# Redesigning a minibinder for an HxlR family transcriptional regulator

Target, an HxlR family transcriptional regulator (possibly a single domain of it): METTPETDLREDASVEMGLPCAADTLLRKLWGQWKTHVIYVLGERQACRFGVLRRTITGISPKVLTQRLRELEADGLVWREQENTIPPKVTYGLTKTGLAVHAVLKDIEKIEV

Starting minibinder: SRSAFEARLARAIAEILKRVIRSLEERNPDKRERLRSMLDKLEEAEASGDGEDLRRVVVEVFGEIVDFLAEVQQ

All structures and substitution effects described here were computed, not measured in an experiment.

## I13F/V20F

The first mutant, I13F/V20F, was predicted to be deleterious. It replaced two aliphatic side chains on the binder's first helix with larger aromatic rings. Neither it nor the starting design could be placed reliably on the target, so contacts could not explain the result. The starting design remained the baseline.

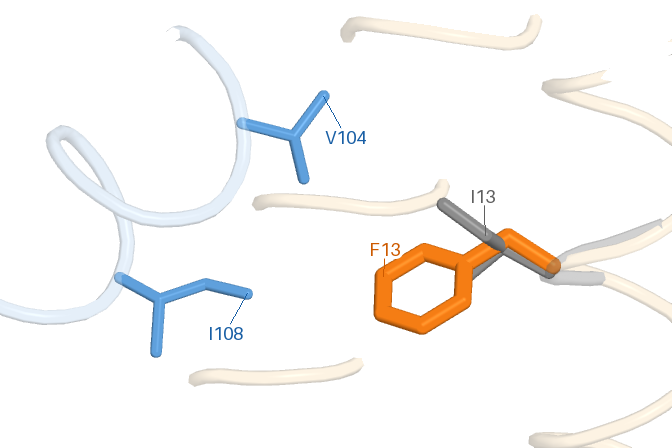
I13F near target Val104 and Ile108, with the old binder laid onto the new pose (old side chain gray, new one orange, target residues blue). Here and below, any dashes link polar atoms that lie close in one sampled model; the text counts only contacts that most of the models share.

## A12K/A70K

A12K/A70K was expected to enhance affinity and became the baseline. The binder now had a well-defined position: Lys12 on helix 1 lay against target Ile111, Glu112 and Val113, while Lys70 on helix 3 met target Thr97 and formed a salt bridge with Asp75. Long, positive side chains plausibly suited these acidic neighborhoods, though neither substitution was tried alone.

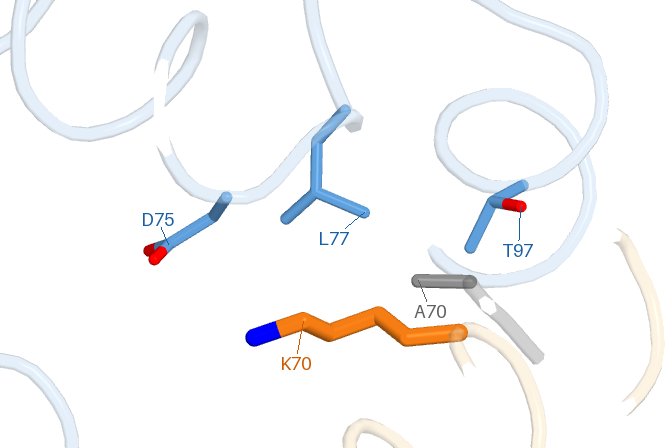
A70K with target Asp75, Leu77 and Thr97.

## L9Y/I16L

The helix 1 pair L9Y/I16L was predicted to be neutral, leaving the baseline unchanged. Binder Tyr9 hydrogen-bonded to the backbone of target Ile108 and exchanged contact with Leu26 for Ala22. Binder Leu16 kept target Asp107 and Ile108 but lost Ile111. The gains and losses may have cancelled.

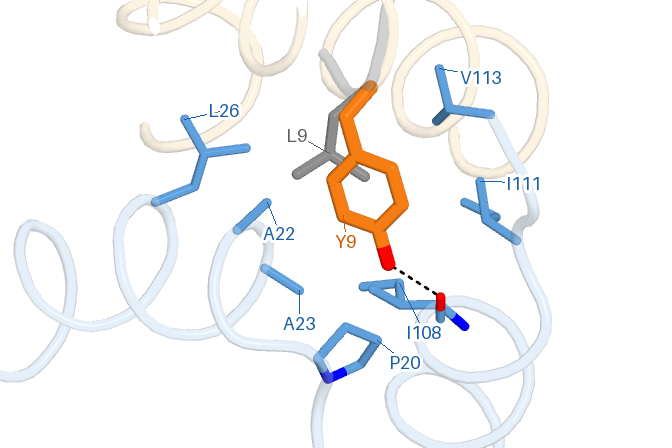
L9Y among target Ala22, Ala23, Leu26, Ile108, Ile111 and Val113.

## G63Y/V66M

The calculation strongly disfavored G63Y/V66M, and it was dropped. On the baseline's helix 3, Val66 rested against target Trp31 and Val101, while Gly63 had no consistent partner. The mutant could not be positioned with confidence, so crowding by the larger side chains was only a possible explanation.

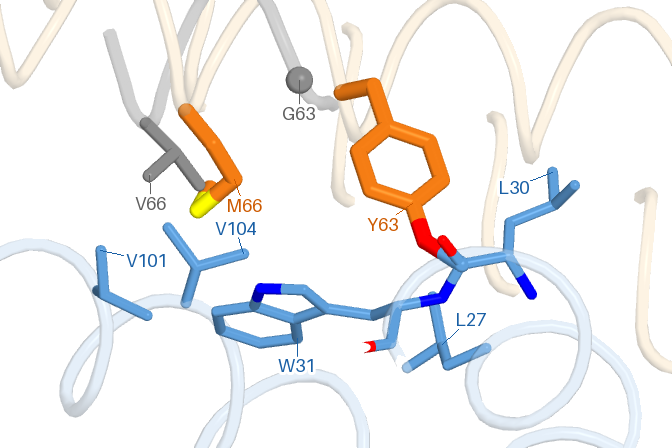
G63Y and V66M near target Leu27, Leu30, Trp31, Val101 and Val104.

## Q73N

With Q73N, the modelled interaction got stronger, and the substitution was kept. At the end of binder helix 3, glutamine had hydrogen-bonded to the side chain and backbone of target Thr97. Asparagine, one methylene shorter, instead nestled against Lys96 and Thr97. The closer fit may have outweighed hydrogen bonds that water could also supply.

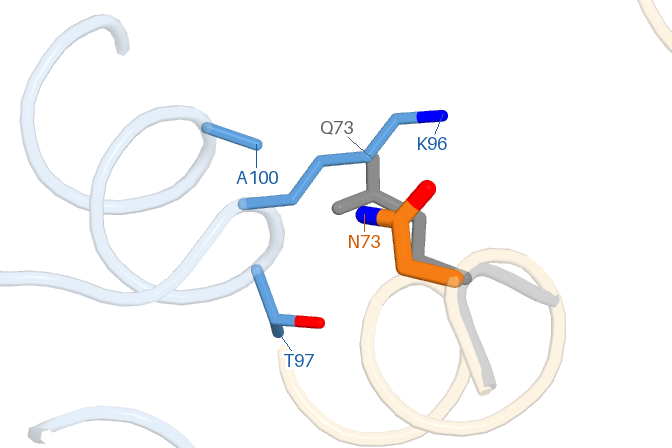
Q73N beside target Lys96, Thr97 and Ala100.

## I13V/L69F

I13V/L69F was predicted to be beneficial and was carried forward. On helix 1, binder Val13 retained target Ile108 and Ile111 and added Leu26. On helix 3, Leu69 had touched only target Ala100, whereas Phe69 also reached Val101 and Val104. Broader hydrophobic coverage was a likely reason, but either substitution could have provided the benefit.

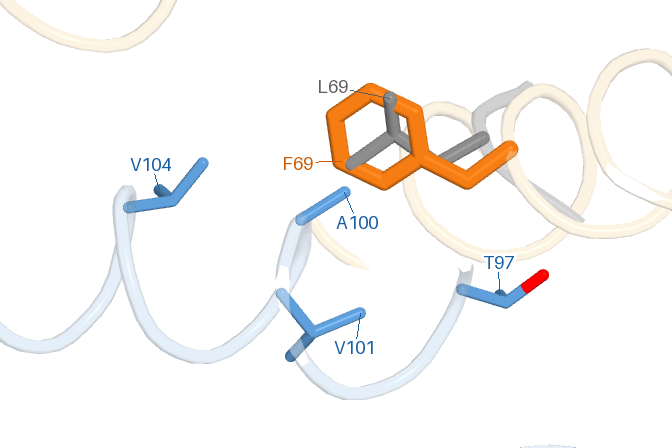
L69F with target Thr97, Ala100, Val101 and Val104.

## R2L/E6Y

R2L/E6Y was expected to reduce affinity sharply, so the baseline stood. Near the start of binder helix 1, Arg2 had made no lasting contact and Glu6 had only grazed target Thr25. Replacing both charges with hydrophobic groups left the binder without a dependable placement, an effect those sparse contacts did not explain.

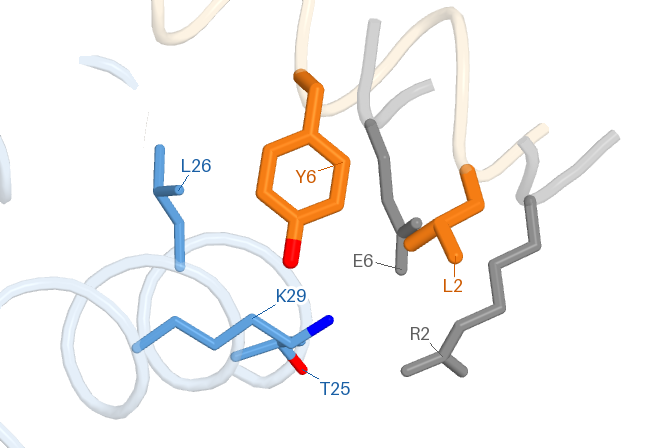
R2L and E6Y with target Thr25, Leu26 and Lys29, the mutant laid onto the earlier design's pose.

## I16V/V58T

The calculation favored I16V/V58T, which became the baseline. Binder Val16 stayed against target Asp107 and Ile111 but lost Ile108, and position 58 on helix 3 shifted its glancing contact from target Leu30 to Leu26. Binder Leu9 traded target Ile111 for Thr25, while binder Val59 and Phe62 lost target Lys29 and Leu30, respectively. These changes offered no clear reason for the gain.

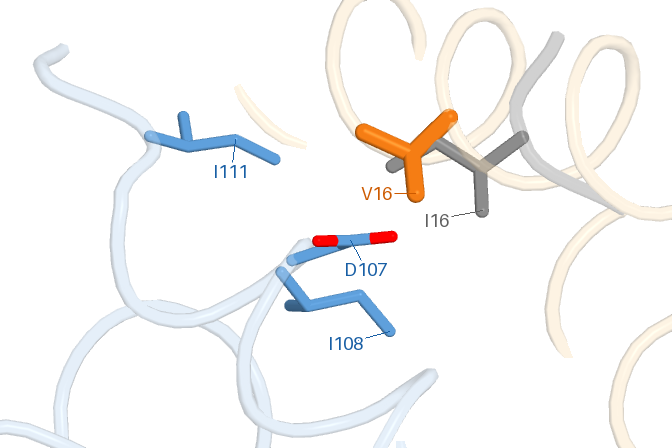
I16V beside target Asp107, Ile108 and Ile111.

## L9I/F62L

The modelled interaction got weaker with L9I/F62L, and the pair was set aside. On binder helix 3, Phe62 had spanned target Leu27, Trp31, Val104, Leu105 and Ile108; leucine reached only Leu27 and Leu30. Binder Ile9 touched target Leu26 in place of Thr25. An underfilled hydrophobic patch seemed a reasonable explanation, although L9I may also have contributed.

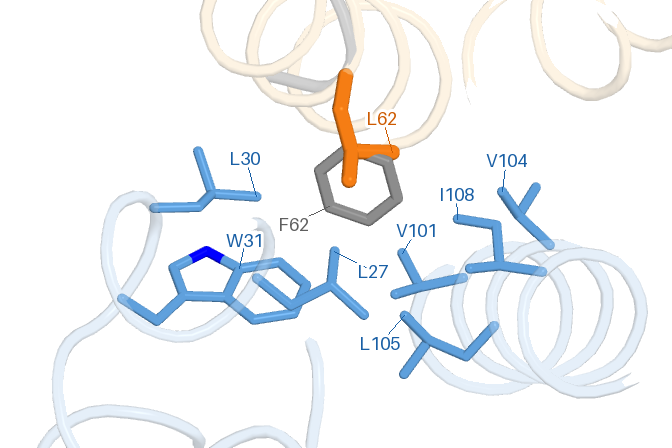
F62L among target Leu27, Leu30, Trp31, Val104, Leu105 and Ile108.

## L9V/V16A

L9V/V16A, which shortened two helix 1 side chains, was predicted to be deleterious and was not kept. Binder Val9 preserved leucine's partners and added target Leu26. Binder Ala16 touched target Ile108 instead of Asp107 and Ile111, and binder Val13 also lost Ile111. Thinner packing along the target's C-terminal stretch may have been the cost.

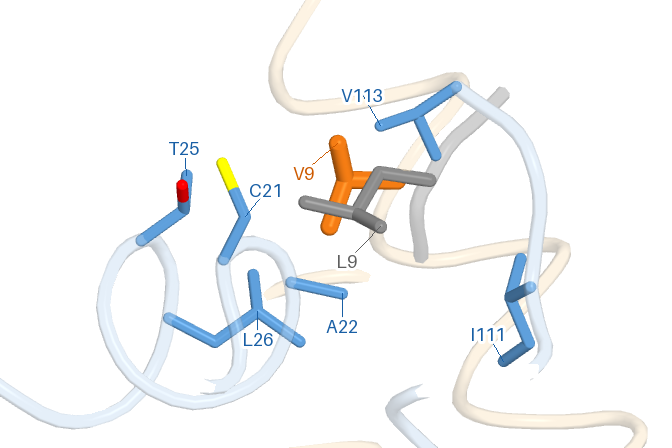
L9V with target Ala22, Thr25, Leu26, Ile111 and Val113.

## R2M

On its own, R2M was strongly disfavored by the calculation, and the binder kept Arg2. Neither side chain engaged the target consistently. Elsewhere, binder Lys12 gained packing against target Glu112, as did binder Phe62 against Leu30, so contacts did not account for the decline. Arginine's charge might have mattered at longer range or within the binder itself.

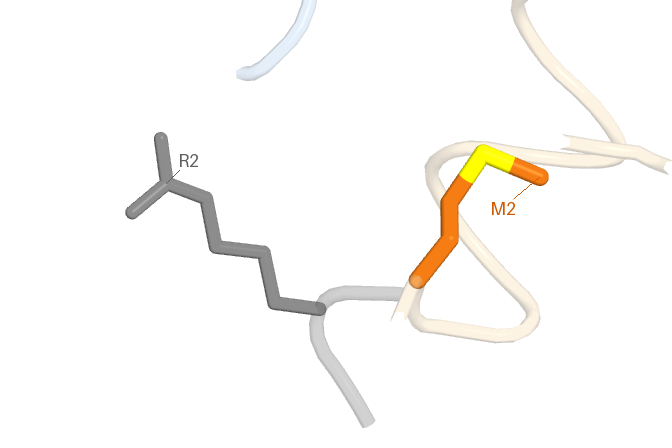
R2M, with the old binder laid onto the new pose and no target residue close enough to draw.

## F62W

F62W was expected to reduce affinity greatly and was rejected. Binder Trp62 kept target Trp31, Val104 and Leu105, but exchanged Leu27 and Ile108 for Leu30 and Val101. Binder Lys70 also moved from target Asp75 to Thr97, and binder Leu9 from Thr25 to Ala23. The larger ring may have pushed the helices out of register. Together with the earlier leucine mutant, this suggested a site sized for phenylalanine.

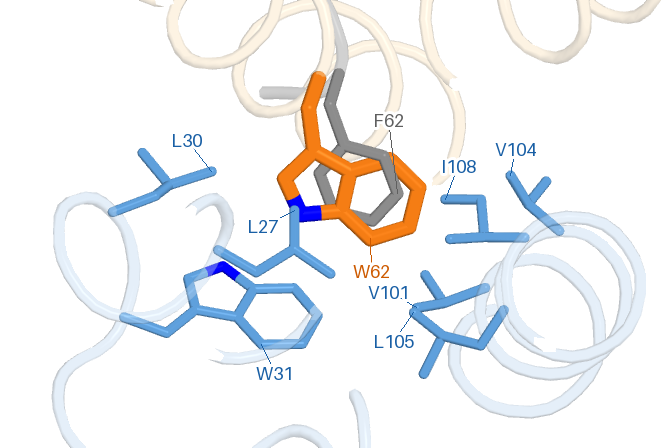
F62W among target Leu27, Leu30, Trp31, Val101, Val104, Leu105 and Ile108.

## V59G/K70L

With V59G/K70L on helix 3, the modelled interaction became much weaker, and the baseline stayed. Binder Gly59 only brushed target Leu26 and Leu30, which valine had covered. Binder Leu70 left target Asp75 for Gly76, Leu77 and Thr97, and contacts also shifted at binder positions 9, 13 and 73. Lost packing, glycine's poor helix propensity and the missing positive charge could all have played a part.

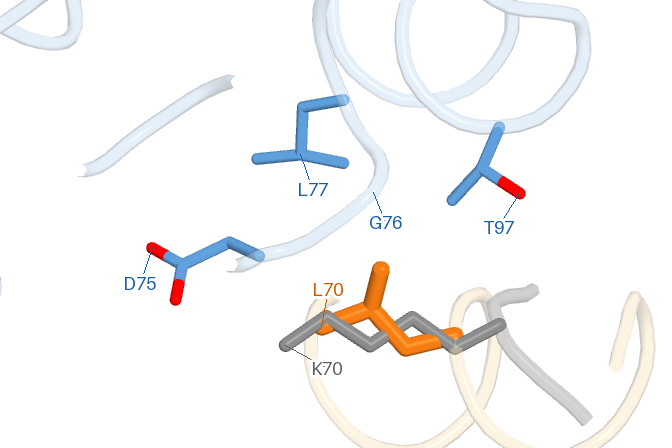
K70L near target Asp75, Gly76, Leu77 and Thr97.

## F69M

The single substitution F69M was predicted to be highly deleterious and was discarded. Binder Met69 still met target Ala100 and Val101 but no longer reached Val104. Among other shifts, binder Val59 lost target Leu26, and binder Phe62 swapped Leu27 for Leu30. A flexible chain apparently could not replace the broad, rigid ring against this target helix.

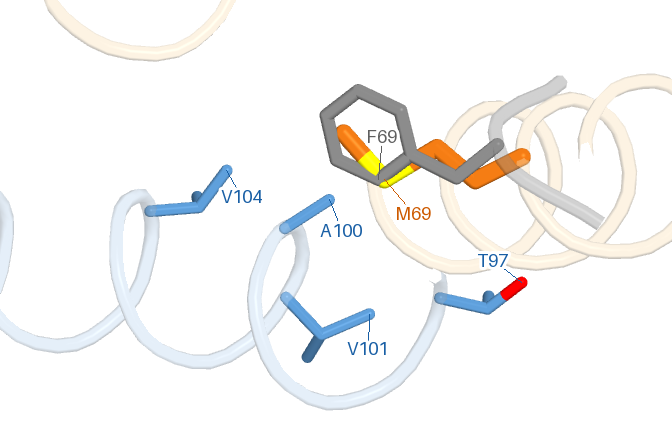
F69M beside target Thr97, Ala100, Val101 and Val104.

## K12L/F69M

K12L/F69M was heavily disfavored by the calculation and was not adopted. In the baseline, binder Lys12 had leaned on target Ile111 and hydrogen-bonded to the backbone of Glu112, a bond leucine's side chain cannot make. Unlike F69M alone, this mutant had no reliable placement, hinting that the lysine helped to position the binder.

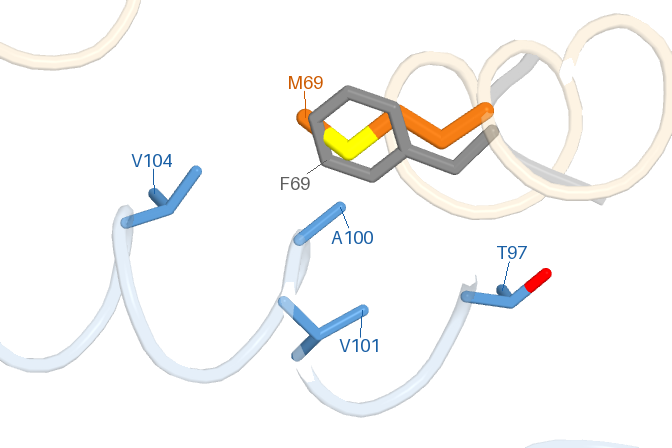
F69M with target Thr97, Ala100, Val101 and Val104, the mutant laid onto the earlier design's pose.

## F5W/N73D

F5W/N73D was expected to leave affinity about the same, and the baseline was retained. On helix 1, binder Trp5 kept target Val113 and added Thr25, while binder Val59 gained target Leu27. Binder Asp73 lost target Thr97 but stayed beside the oppositely charged Lys96. Modest effects may have offset each other.

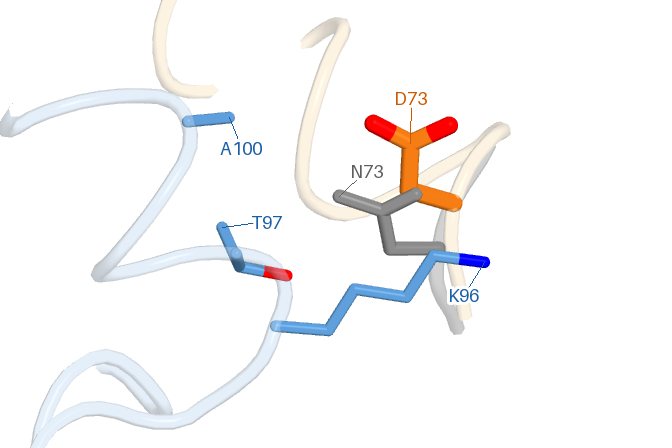
N73D beside target Lys96, Thr97 and Ala100.

## S3A/L9V

The modelled interaction grew stronger with S3A/L9V, making it the new baseline. Binder position 3 had no stable target contact before or after, though alanine generally favors helices more than serine does. Binder Val9 kept target Ala22 and Val113 and traded Thr25 for Ala23.

Elsewhere, binder Val59 and Phe62 regained target Lys29 and Leu30, respectively. Binder Val13 and Val16 lost target Ile111, and binder Lys12 lost its hydrogen bond to Glu112. Because L9V had also appeared in a disfavored pair, the gain could not be assigned to it alone.

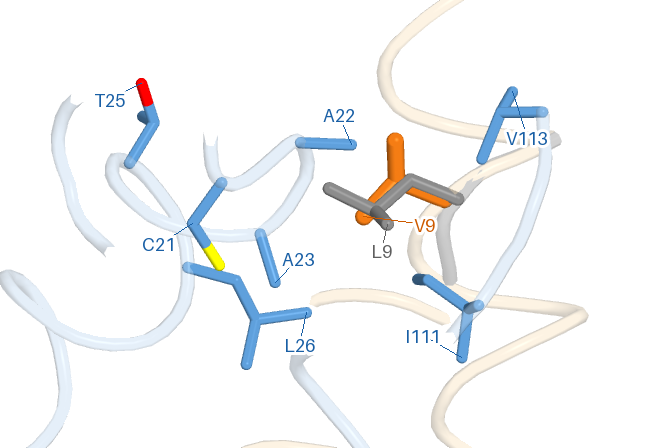
L9V among target Ala22, Ala23, Thr25, Leu26 and Val113.

## The resulting design

The best design overall combined S3A/L9V/A12K/I13V/I16V/V58T/L69F/A70K/Q73N. The calculation favored it far above the starting design, and its interface was modelled with confidence.

Final sequence: SRAAFEARVARKVAEVLKRVIRSLEERNPDKRERLRSMLDKLEEAEASGDGEDLRRVTVEVFGEIVDFFKEVNQ

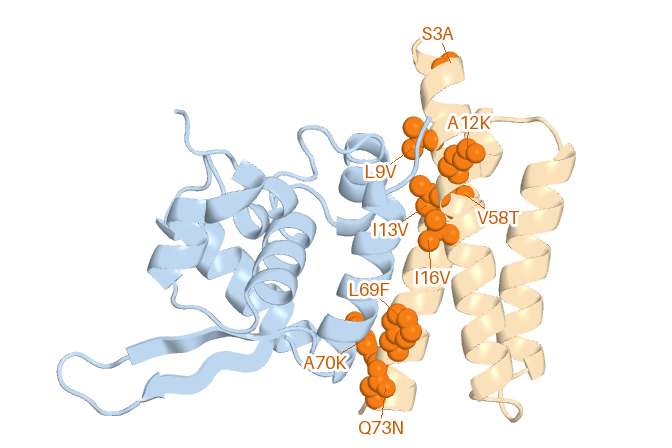
The whole final complex, with the target pale blue, the binder pale orange and side chains that differ from the start as orange spheres.

## What this target wants from a binder

The predictions favored a largely hydrophobic face built from two binder helices. On helix 3, Phe62 covered target Leu27, Leu30, Val104, Leu105 and Ile108, and Phe69 covered Ala100, Val101 and Val104. Phenylalanine was preferred at both positions, as the single substitutions F62W and F69M showed most clearly. Binder Val59 and Val66 filled out this surface. On helix 1, the best design used compact valines at positions 9, 13, 16 and 20, with Phe5 and Arg8 against target Val113.

At the edges, the favored residues were polar: binder Lys12 near the target's C-terminus, Lys70 beside target Asp75, and Asn73 against target Lys96 and Thr97. The predictions also favored keeping binder Arg2, despite its lack of a steady partner.

By the same calculations, the changes to avoid were replacing either central phenylalanine or Arg2. With less certainty, since the substitutions came in pairs, they also argued against bulkier residues at binder positions 6, 13, 20, 63 and 66, trimming position 16 to alanine or 59 to glycine, and exchanging either interface lysine for leucine.